# A nanobody against a bacterial system killer suppression protein

## The target and its site

The target is a bacterial system killer suppression protein, or possibly one domain of it.

Target sequence: MDINFATQKLTKIFNSEKLLRKEYGSENVRIIIRRMMVLRAAPTLEDVSHRPPERRHELKRARKGKFTVDLKQPYRLIFKPNHKPLPKKDDGGIDIKRVTAITILGVEDYH

Starting nanobody: DVQLQASGGGSVQAGGSLRLSCVASQNLSDNDILGWYRQVPGSQRERVALIQRKYTVYAGSVEGRFTISRDNAKNSIYLQMNNLKPEDSAVYYCRAIASGDYWGQGTQVTVSS

Here is the predicted structure of the unmutated complex.
Amino acid sequence: MDINFATQKLTKIFNSEKLLRKEYGSENVRIIIRRMMVLRAAPTLEDVSHRPPERRHELKRARKGKFTVDLKQPYRLIFKPNHKPLPKKDDGGIDIKRVTAITILGVEDYH
Amino acid sequence: DVQLQASGGGSVQAGGSLRLSCVASQNLSDNDILGWYRQVPGSQRERVALIQRKYTVYAGSVEGRFTISRDNAKNSIYLQMNNLKPEDSAVYYCRAIASGDYWGQGTQVTVSS
């Protein structure tokens, strides 16, 4: 998929393995690199597995429309579709079969 | 501009092994994402394995059985497939995500029970 970043700071960090390691630690940097490989290689968001190790899922409630993939517990990589208009199913949910571009929002601690 | 030629497919009994090869027409960068995908008729292509630099990713169904590797001196990507199962039967495609997105023509793998 096409990938951009929400901020210039995130762009700099994610384009440097050294900065990734400094920001997120050695084990998470390895996992982030693998998740980014999968996200770049996936034609659509559906092609990112909802099963281990990625465990892609949509967030709920006020954060609906944002998605995560697992990092080392308790951390997750969070992103959103980058489309105007958002591809929707008939029920109004996001049609992940038609999501071909995403924006990385950052890394979050999953409580 | 980059052409990929896949080979090494064939028929094998369950529990057997095969090694797929993919030769690129040009040198590939270590930063390029290289991979193997497979497709069963009537289904979408699915990711089997990816490699970039020292990092590898596998589909859960093949982890521990399949190994992706590269040989930069031969402009080649390999997939070693061990302990093959009937569900591994598919056309296998190599891919390079470089300045462009390039696919091989595929090689058939057939695993008999």
């Amino acid at each position: 998929m096409d990938i951009n970043f929400a901020t210039q700071k995130l762009t700099k960090i994610f384009n440097s393995e050294k900065l990734l390691r400094k920001e997120y630690g050695s084990e998470n940097v390895r996992i982030i690199i693998r998740r980014m490989m999968v996200l770049r290689a996936a034609p659509t968001l559906e092609d990112v597995s909802h099963r281990p190790p990625e465990r892609r899922h949509e967030l709920k409630r006020a954060r609906k429309g944002k998605f995560t993939v697992d990092l080392k517990q308790p951390y997750r990589l969070i992103f959103k579709p980058n489309h105007k208009p958002l591809p929707k199913k008939d029920d109004g949910g996001i049609d992940i079969k038609r999501v071909t571009a995403i924006t990385i929002l950052g890394v979050e601690d999953y409580h | 501009d980059v052409q990929l030629q896949a080979s090494g497919g064939g028929s094998v009994q369950a529990g057997g092994s095969l090694r797929l090869s993919c030769v690129a027409s040009q040198n590939l960068s270590d930063n390029d994402i290289l991979g193997w995908y497979r497709q069963v008729p009537g289904s979408q292509r699915e990711r089997v394995a990816l490699i970039q630099r020292k990092y590898t990713v596998y589909a859960g169904s093949v982890e521990g059985r399949f190994t992706i590797s590269r040989d930069n001196a031969k402009n080649s990507i390999y997939l070693q497939m061990n302990n093959l199962k009937p569900e591994d039967s598919a056309v296998y495609y190599c891919r390079a995500i470089a300045s462009g997105d390039y696919w091989g023509q595929g090689t058939q793998v057939t695993v008999s029970s």

The site is almost entirely helical. Target V29, I33, M37, V38 and A41 offer nonpolar surface, R21, R30, R34 and R40 carry positive charge, and E17 is acidic. N15 and the loop residue S16 complete it.

Residues are numbered sequentially along each chain, without an antibody scheme, and both chains have an I33. Every structure and binding effect described here is computed rather than measured. Each round edits the best design so far and is compared with it.

## CDR1 and CDR2 along the helical face

Problem 1. Are I33P in CDR1 and V57F in CDR2 together likely to strengthen binding?

Solution. No, they probably weaken it greatly. Binder I33 rests against target R40, and binder V57 against target R34, M37 and V38. The variant has no reliable predicted placement. Proline may distort the loop and phenylalanine may crowd the helix, but their effects cannot be separated. The starting design stays.

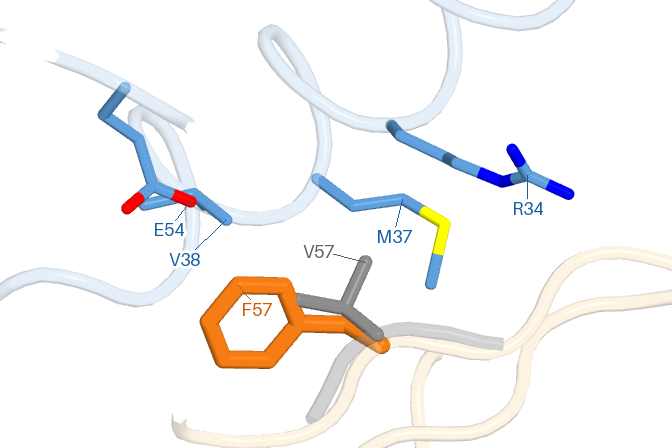
V57F, laid onto the earlier pose near target R34, M37, V38 and E54, with the old side chain gray, the new one orange and target residues blue. Each close-up shows one of several predicted models, with close polar atoms joined by dashes; the text counts only contacts that most of the models share.

Problem 2. Is the Q52L variant, edited in CDR2, likely to gain or lose affinity?

Solution. It is likely to lose affinity, and the edit is dropped. Binder Q52 lies against target M37. Leucine keeps that contact and adds target R34, but the nanobody sits differently. The extra nonpolar contact apparently does not make up for the shift.

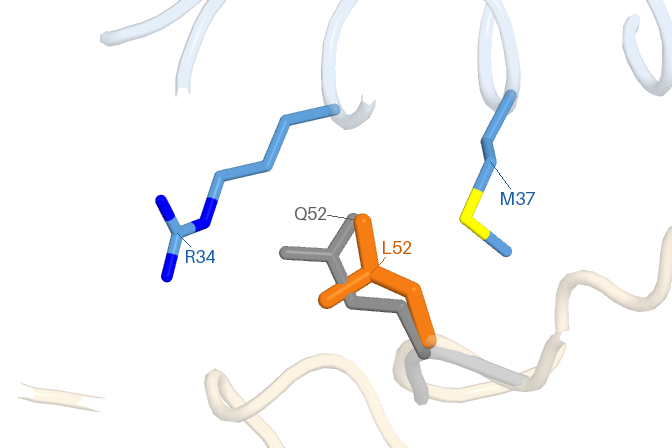
Q52L beside target R34 and M37, with the old binder laid onto the new pose.

Problem 3. Is the Q52D variant predicted to be a tighter or a looser binder?

Solution. Looser, so glutamine stays. Aspartate touches target M37 and R34 and forms a salt bridge with R34, again in an altered pose. An acid looks well suited to this arginine-rich site, but the cost of stripping water from its charge may outweigh the pairing.

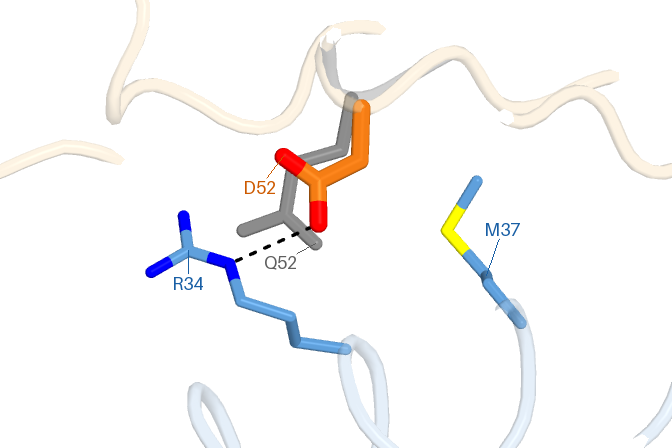
Q52D beside target R34 and M37, with the old binder laid onto the new pose.

Problem 4. Is Q52A expected to harm or help the complex?

Solution. It is predicted to harm it and is set aside. Alanine still reaches target M37, yet the pose changes here too. Since nonpolar, acidic and small replacements all move the nanobody, glutamine's particular length and neutral amide may help set its position.

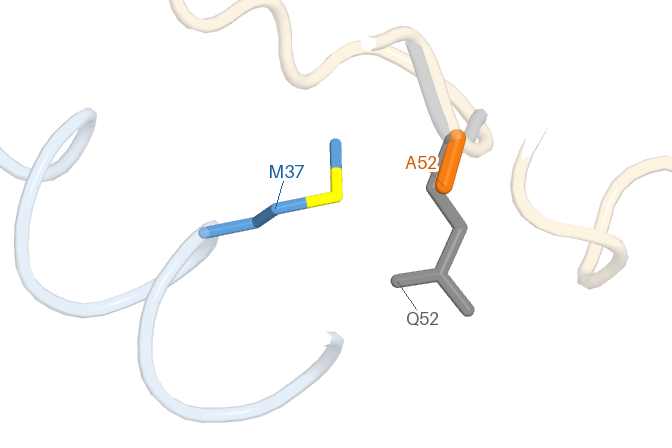
Q52A beside target M37, with the old binder laid onto the new pose.

Problem 5. Which tag fits the predicted binding of L50V in CDR2: better, worse or tie?

Solution. Worse, by a wide margin, so leucine stays. Binder L50 nestles against target M37 and A41, a nonpolar patch that suits it. With valine, no dependable pose emerges. The shorter side chain may fail to reach the patch.

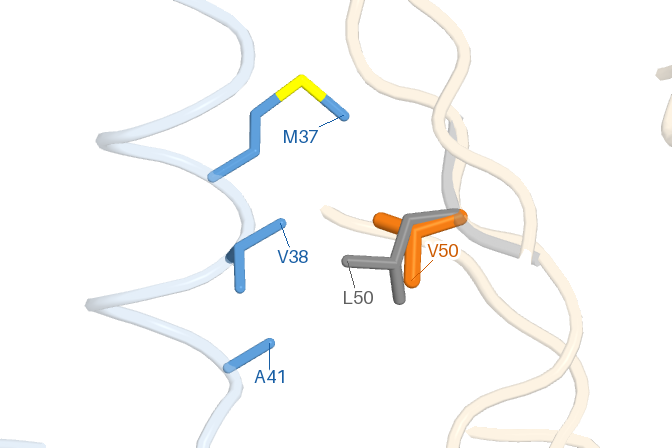
L50V, laid onto the earlier pose near target M37, V38 and A41.

Problem 6. True or false: L50Y changes predicted binding very little?

Solution. False; it deteriorates sharply, and the edit is discarded. Leucine's fit against target M37 and A41 gives way to an uncertain placement. With both a smaller and a larger residue faring badly, this position seems to need a close match in size and shape.

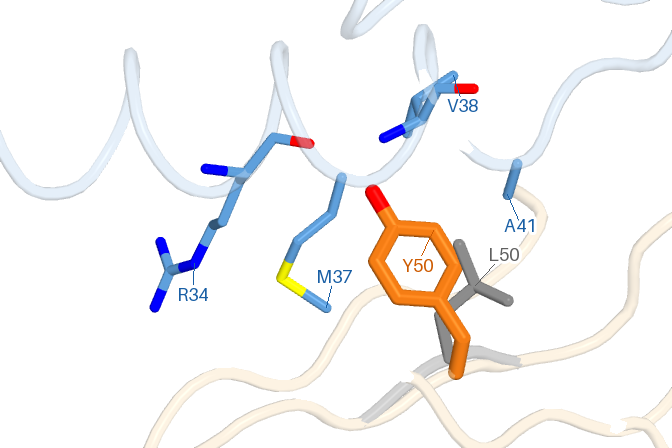
L50Y, laid onto the earlier pose near target R34, M37, V38 and A41.

## CDR2 around target E17 and M37

Problem 7. Is K54R in CDR2 likely to strengthen binding?

Solution. No, it is probably neutral and is not carried forward. Binder K54 only grazes target E17. Arginine forms a salt bridge with E17 but also brings its positive charge close to target R21. Attraction and repulsion may roughly cancel.

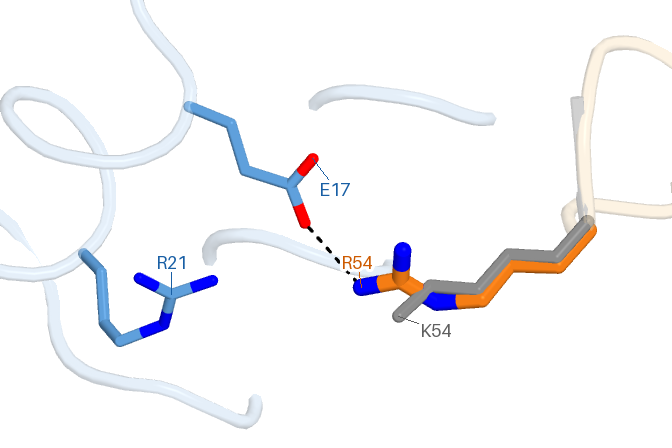
K54R beside target E17 and R21.

Problem 8. Is the Y55L variant, edited in CDR2, likely to gain or lose affinity?

Solution. It is likely to lose a great deal, so tyrosine stays. Binder Y55 hydrogen-bonds to target E17 and lies against target E17, R30 and I33. Leucine offers neither a broad ring nor a hydroxyl, which may be why the variant finds no convincing pose.

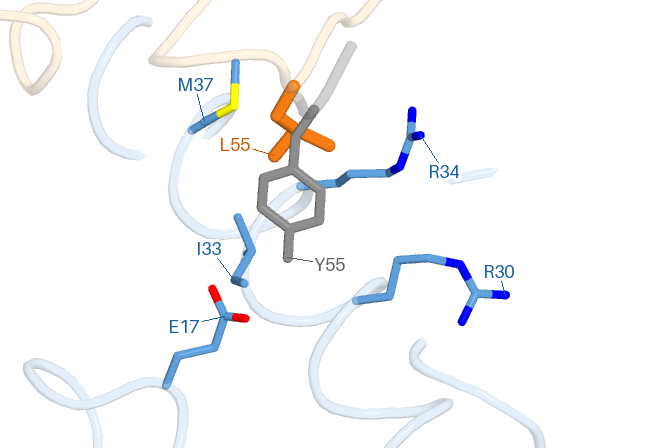
Y55L among target E17, R30, I33, R34 and M37.

Problem 9. Is the Q52V variant predicted to be a tighter or a looser binder?

Solution. Much looser, and it is dropped. Glutamine touches target M37, whereas the valine variant cannot be placed with confidence. Valine branches close to the backbone, which may explain why it fares worse than leucine, aspartate or alanine.

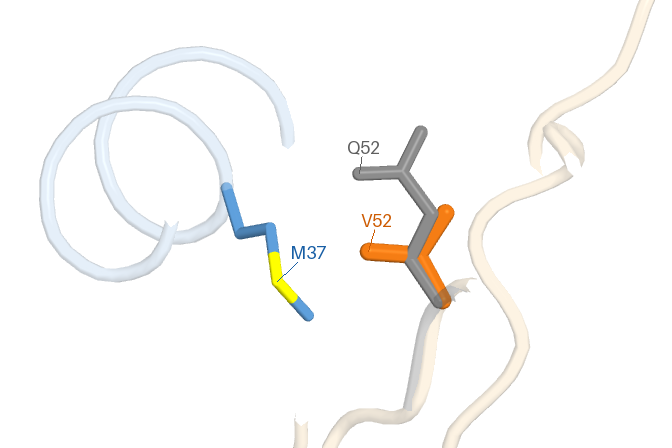
Q52V, laid onto the earlier pose near target M37.

Problem 10. Is Y55R expected to harm or help the complex?

Solution. It is predicted to be very harmful and is not kept. Arginine could in principle pair with target E17, but no reliable pose appears. It gives up the ring that covers target I33, and its charge may be unwelcome beside target R30.

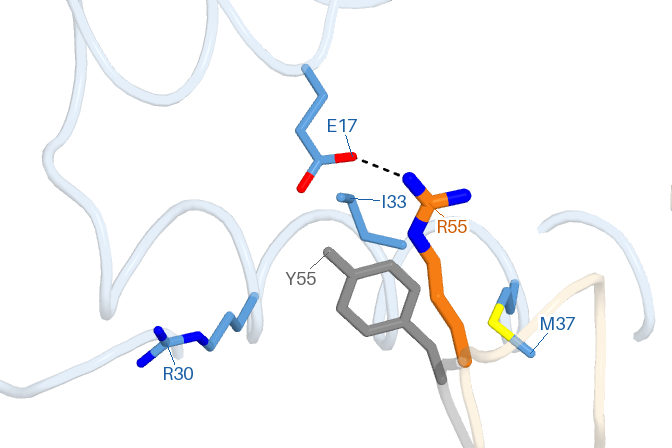
Y55R among target E17, R30, I33 and M37.

## The three CDRs across the site

Problem 11. Which tag fits the predicted binding of I33G in CDR1 with R95L in CDR3: better, worse or tie?

Solution. Far worse, so neither is kept. Glycine removes the binder side chain that meets target R40. Leucine cannot replace the hydrogen bond from binder R95 to the backbone of target A41. Either loss, or both, could account for the unresolved pose.

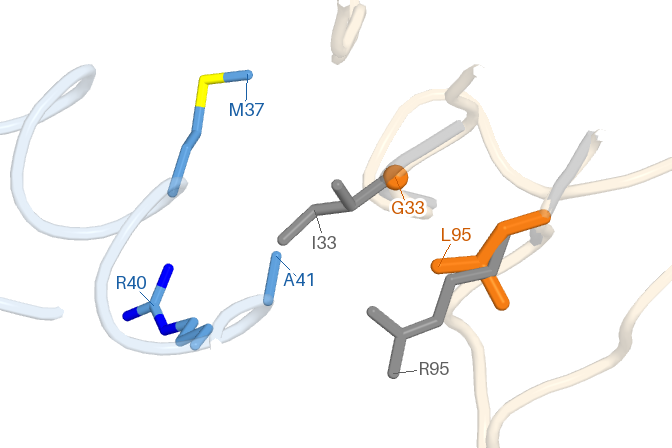
I33G and R95L, laid onto the earlier pose near target M37, R40 and A41.

Problem 12. True or false: L50Y with I51Q, both in CDR2, changes predicted binding very little?

Solution. False; it falls steeply, and the starting design stays. Binder L50 sits on target M37 and A41, while binder I51 only brushes M37. The variant has no trustworthy pose. L50Y alone behaves the same way, so I51Q offers no rescue, and its own effect is unknown.

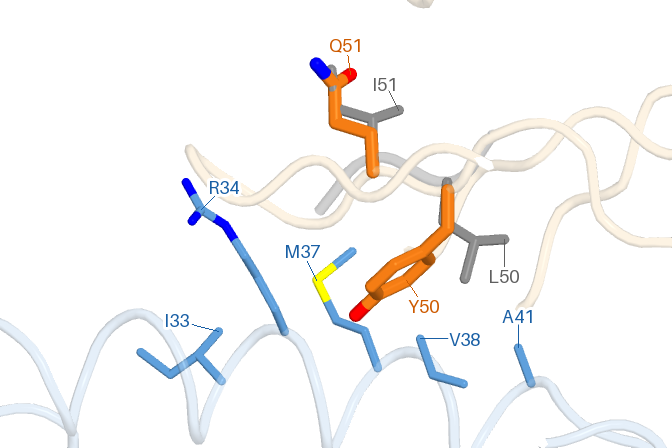
L50Y and I51Q, laid onto the earlier pose near target I33, R34, M37, V38 and A41.

Problem 13. Is Y55W likely to strengthen binding?

Solution. Yes, likely, and this variant becomes the best design so far. Tryptophan keeps tyrosine's packing on target E17, R30 and I33, though the hydrogen bond to E17 disappears. So does a salt bridge between binder framework residue R47 and target E54. The larger ring may compensate by covering more surface, but the contacts alone do not explain the gain.

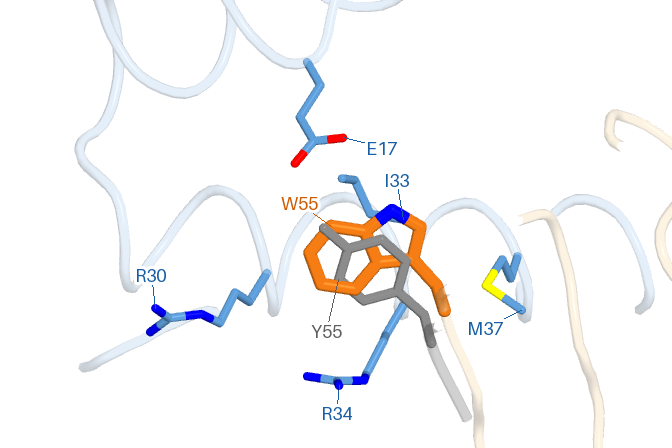
Y55W among target E17, R30, I33, R34 and M37.

Problem 14. With R53Y and V57I added in CDR2, is the W55 design likely to gain or lose affinity?

Solution. It is likely to gain, and both edits are carried forward. At binder position 53, neither arginine nor tyrosine makes steady contact with the target. Binder I57 rests on target R34 and M37, as valine does just before the edit. Isoleucine may fill the space better, and removing a positive charge may suit this basic site, but neither edit can be credited alone.

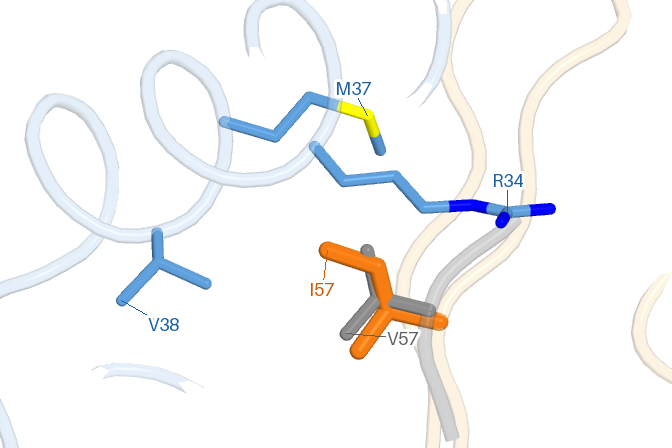
V57I beside target R34, M37 and V38.

Problem 15. Is the R95W variant predicted to be a tighter or a looser binder?

Solution. Far looser, so arginine stays. Binder R95 hydrogen-bonds to the backbone of target A41, and with tryptophan no credible pose remains. A bulky, rigid ring probably cannot reproduce the reach of arginine's flexible, hydrogen-donating side chain.

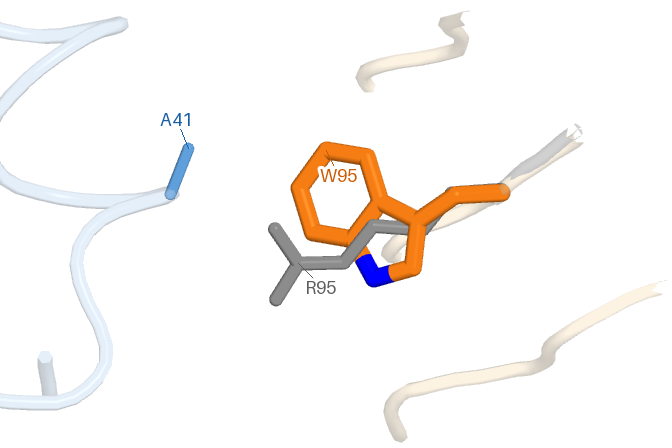
R95W, laid onto the earlier pose near target A41.

Problem 16. Is W55K, together with I97M in CDR3, expected to harm or help the complex?

Solution. The pair is predicted to do severe harm and is discarded. In the best design so far, binder W55 contacts only target I33, and binder I97 leans on target A41. The variant's placement is uncertain. Losing the ring fits the results for Y55L and Y55R, but methionine may also contribute.

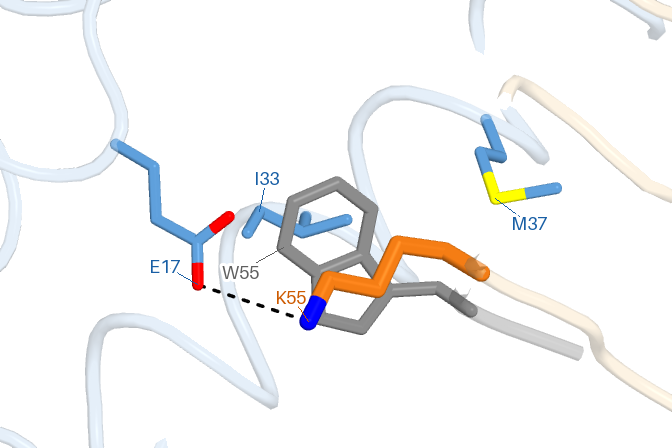
W55K among target E17, I33 and M37.

Problem 17. Which tag fits the predicted binding of W55Y: better, worse or tie?

Solution. Better, and the edit is kept. Where tryptophan touches only target I33, tyrosine restores the hydrogen bond to target E17 and packs against E17, R30 and I33. Binder I33 also gains contact with target M37. This reverses the preference in round 13, now with binder Y53 and I57 present, suggesting that the favored ring depends on its neighbors.

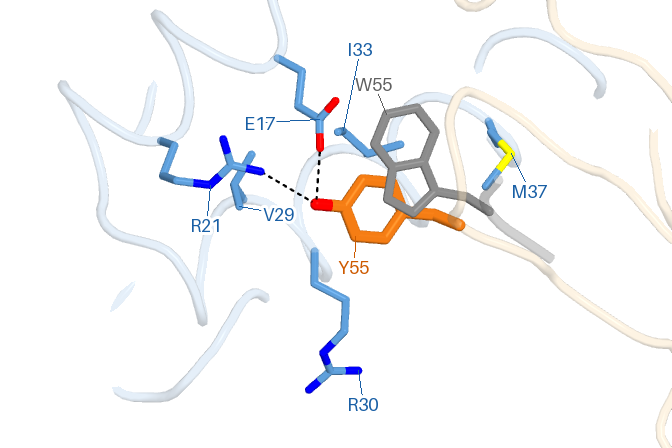
W55Y among target E17, R21, V29, R30, I33 and M37.

## The whole interface

The best design overall comes from round 17. It differs from the start only by R53Y and V57I, yet is predicted to bind far better, with a confidently modelled interface. Binder Y53 now lies against target E17 and I33, and binder Q52 reaches target I33 as well as M37.

Final nanobody: DVQLQASGGGSVQAGGSLRLSCVASQNLSDNDILGWYRQVPGSQRERVALIQYKYTIYAGSVEGRFTISRDNAKNSIYLQMNNLKPEDSAVYYCRAIASGDYWGQGTQVTVSS

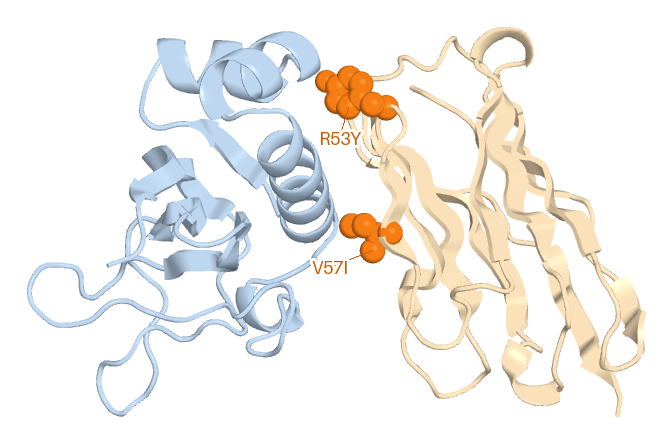
The final complex, with the target pale blue, the binder pale orange and the side chains that differ from the start as orange spheres.

The predictions favor close packing around target M37, supplied by binder I33, L50, Q52 and I57. Position 50 prefers leucine to a smaller or larger residue, and position 52 prefers glutamine to every replacement tried. Binder I33 also meets target R40, and binder I97 meets target A41, though neither position is tested alone.

Near target E17, R30 and I33, the predictions favor an aromatic ring at binder position 55, with tyrosine preferred once Y53 and I57 are in place as a pair. Two further hydrogen bonds support the modelled interface: a backbone bond between binder T56 and target R34, and one from the long polar side chain of R95 to the backbone of target A41.

The predictions argue against leucine or positive charge at position 55, tryptophan at 95, and resizing position 50. They also give no reward for the salt bridges added at 52 and 54. What this target appears to want is well-fitted nonpolar and aromatic packing, held by a few well-placed hydrogen bonds.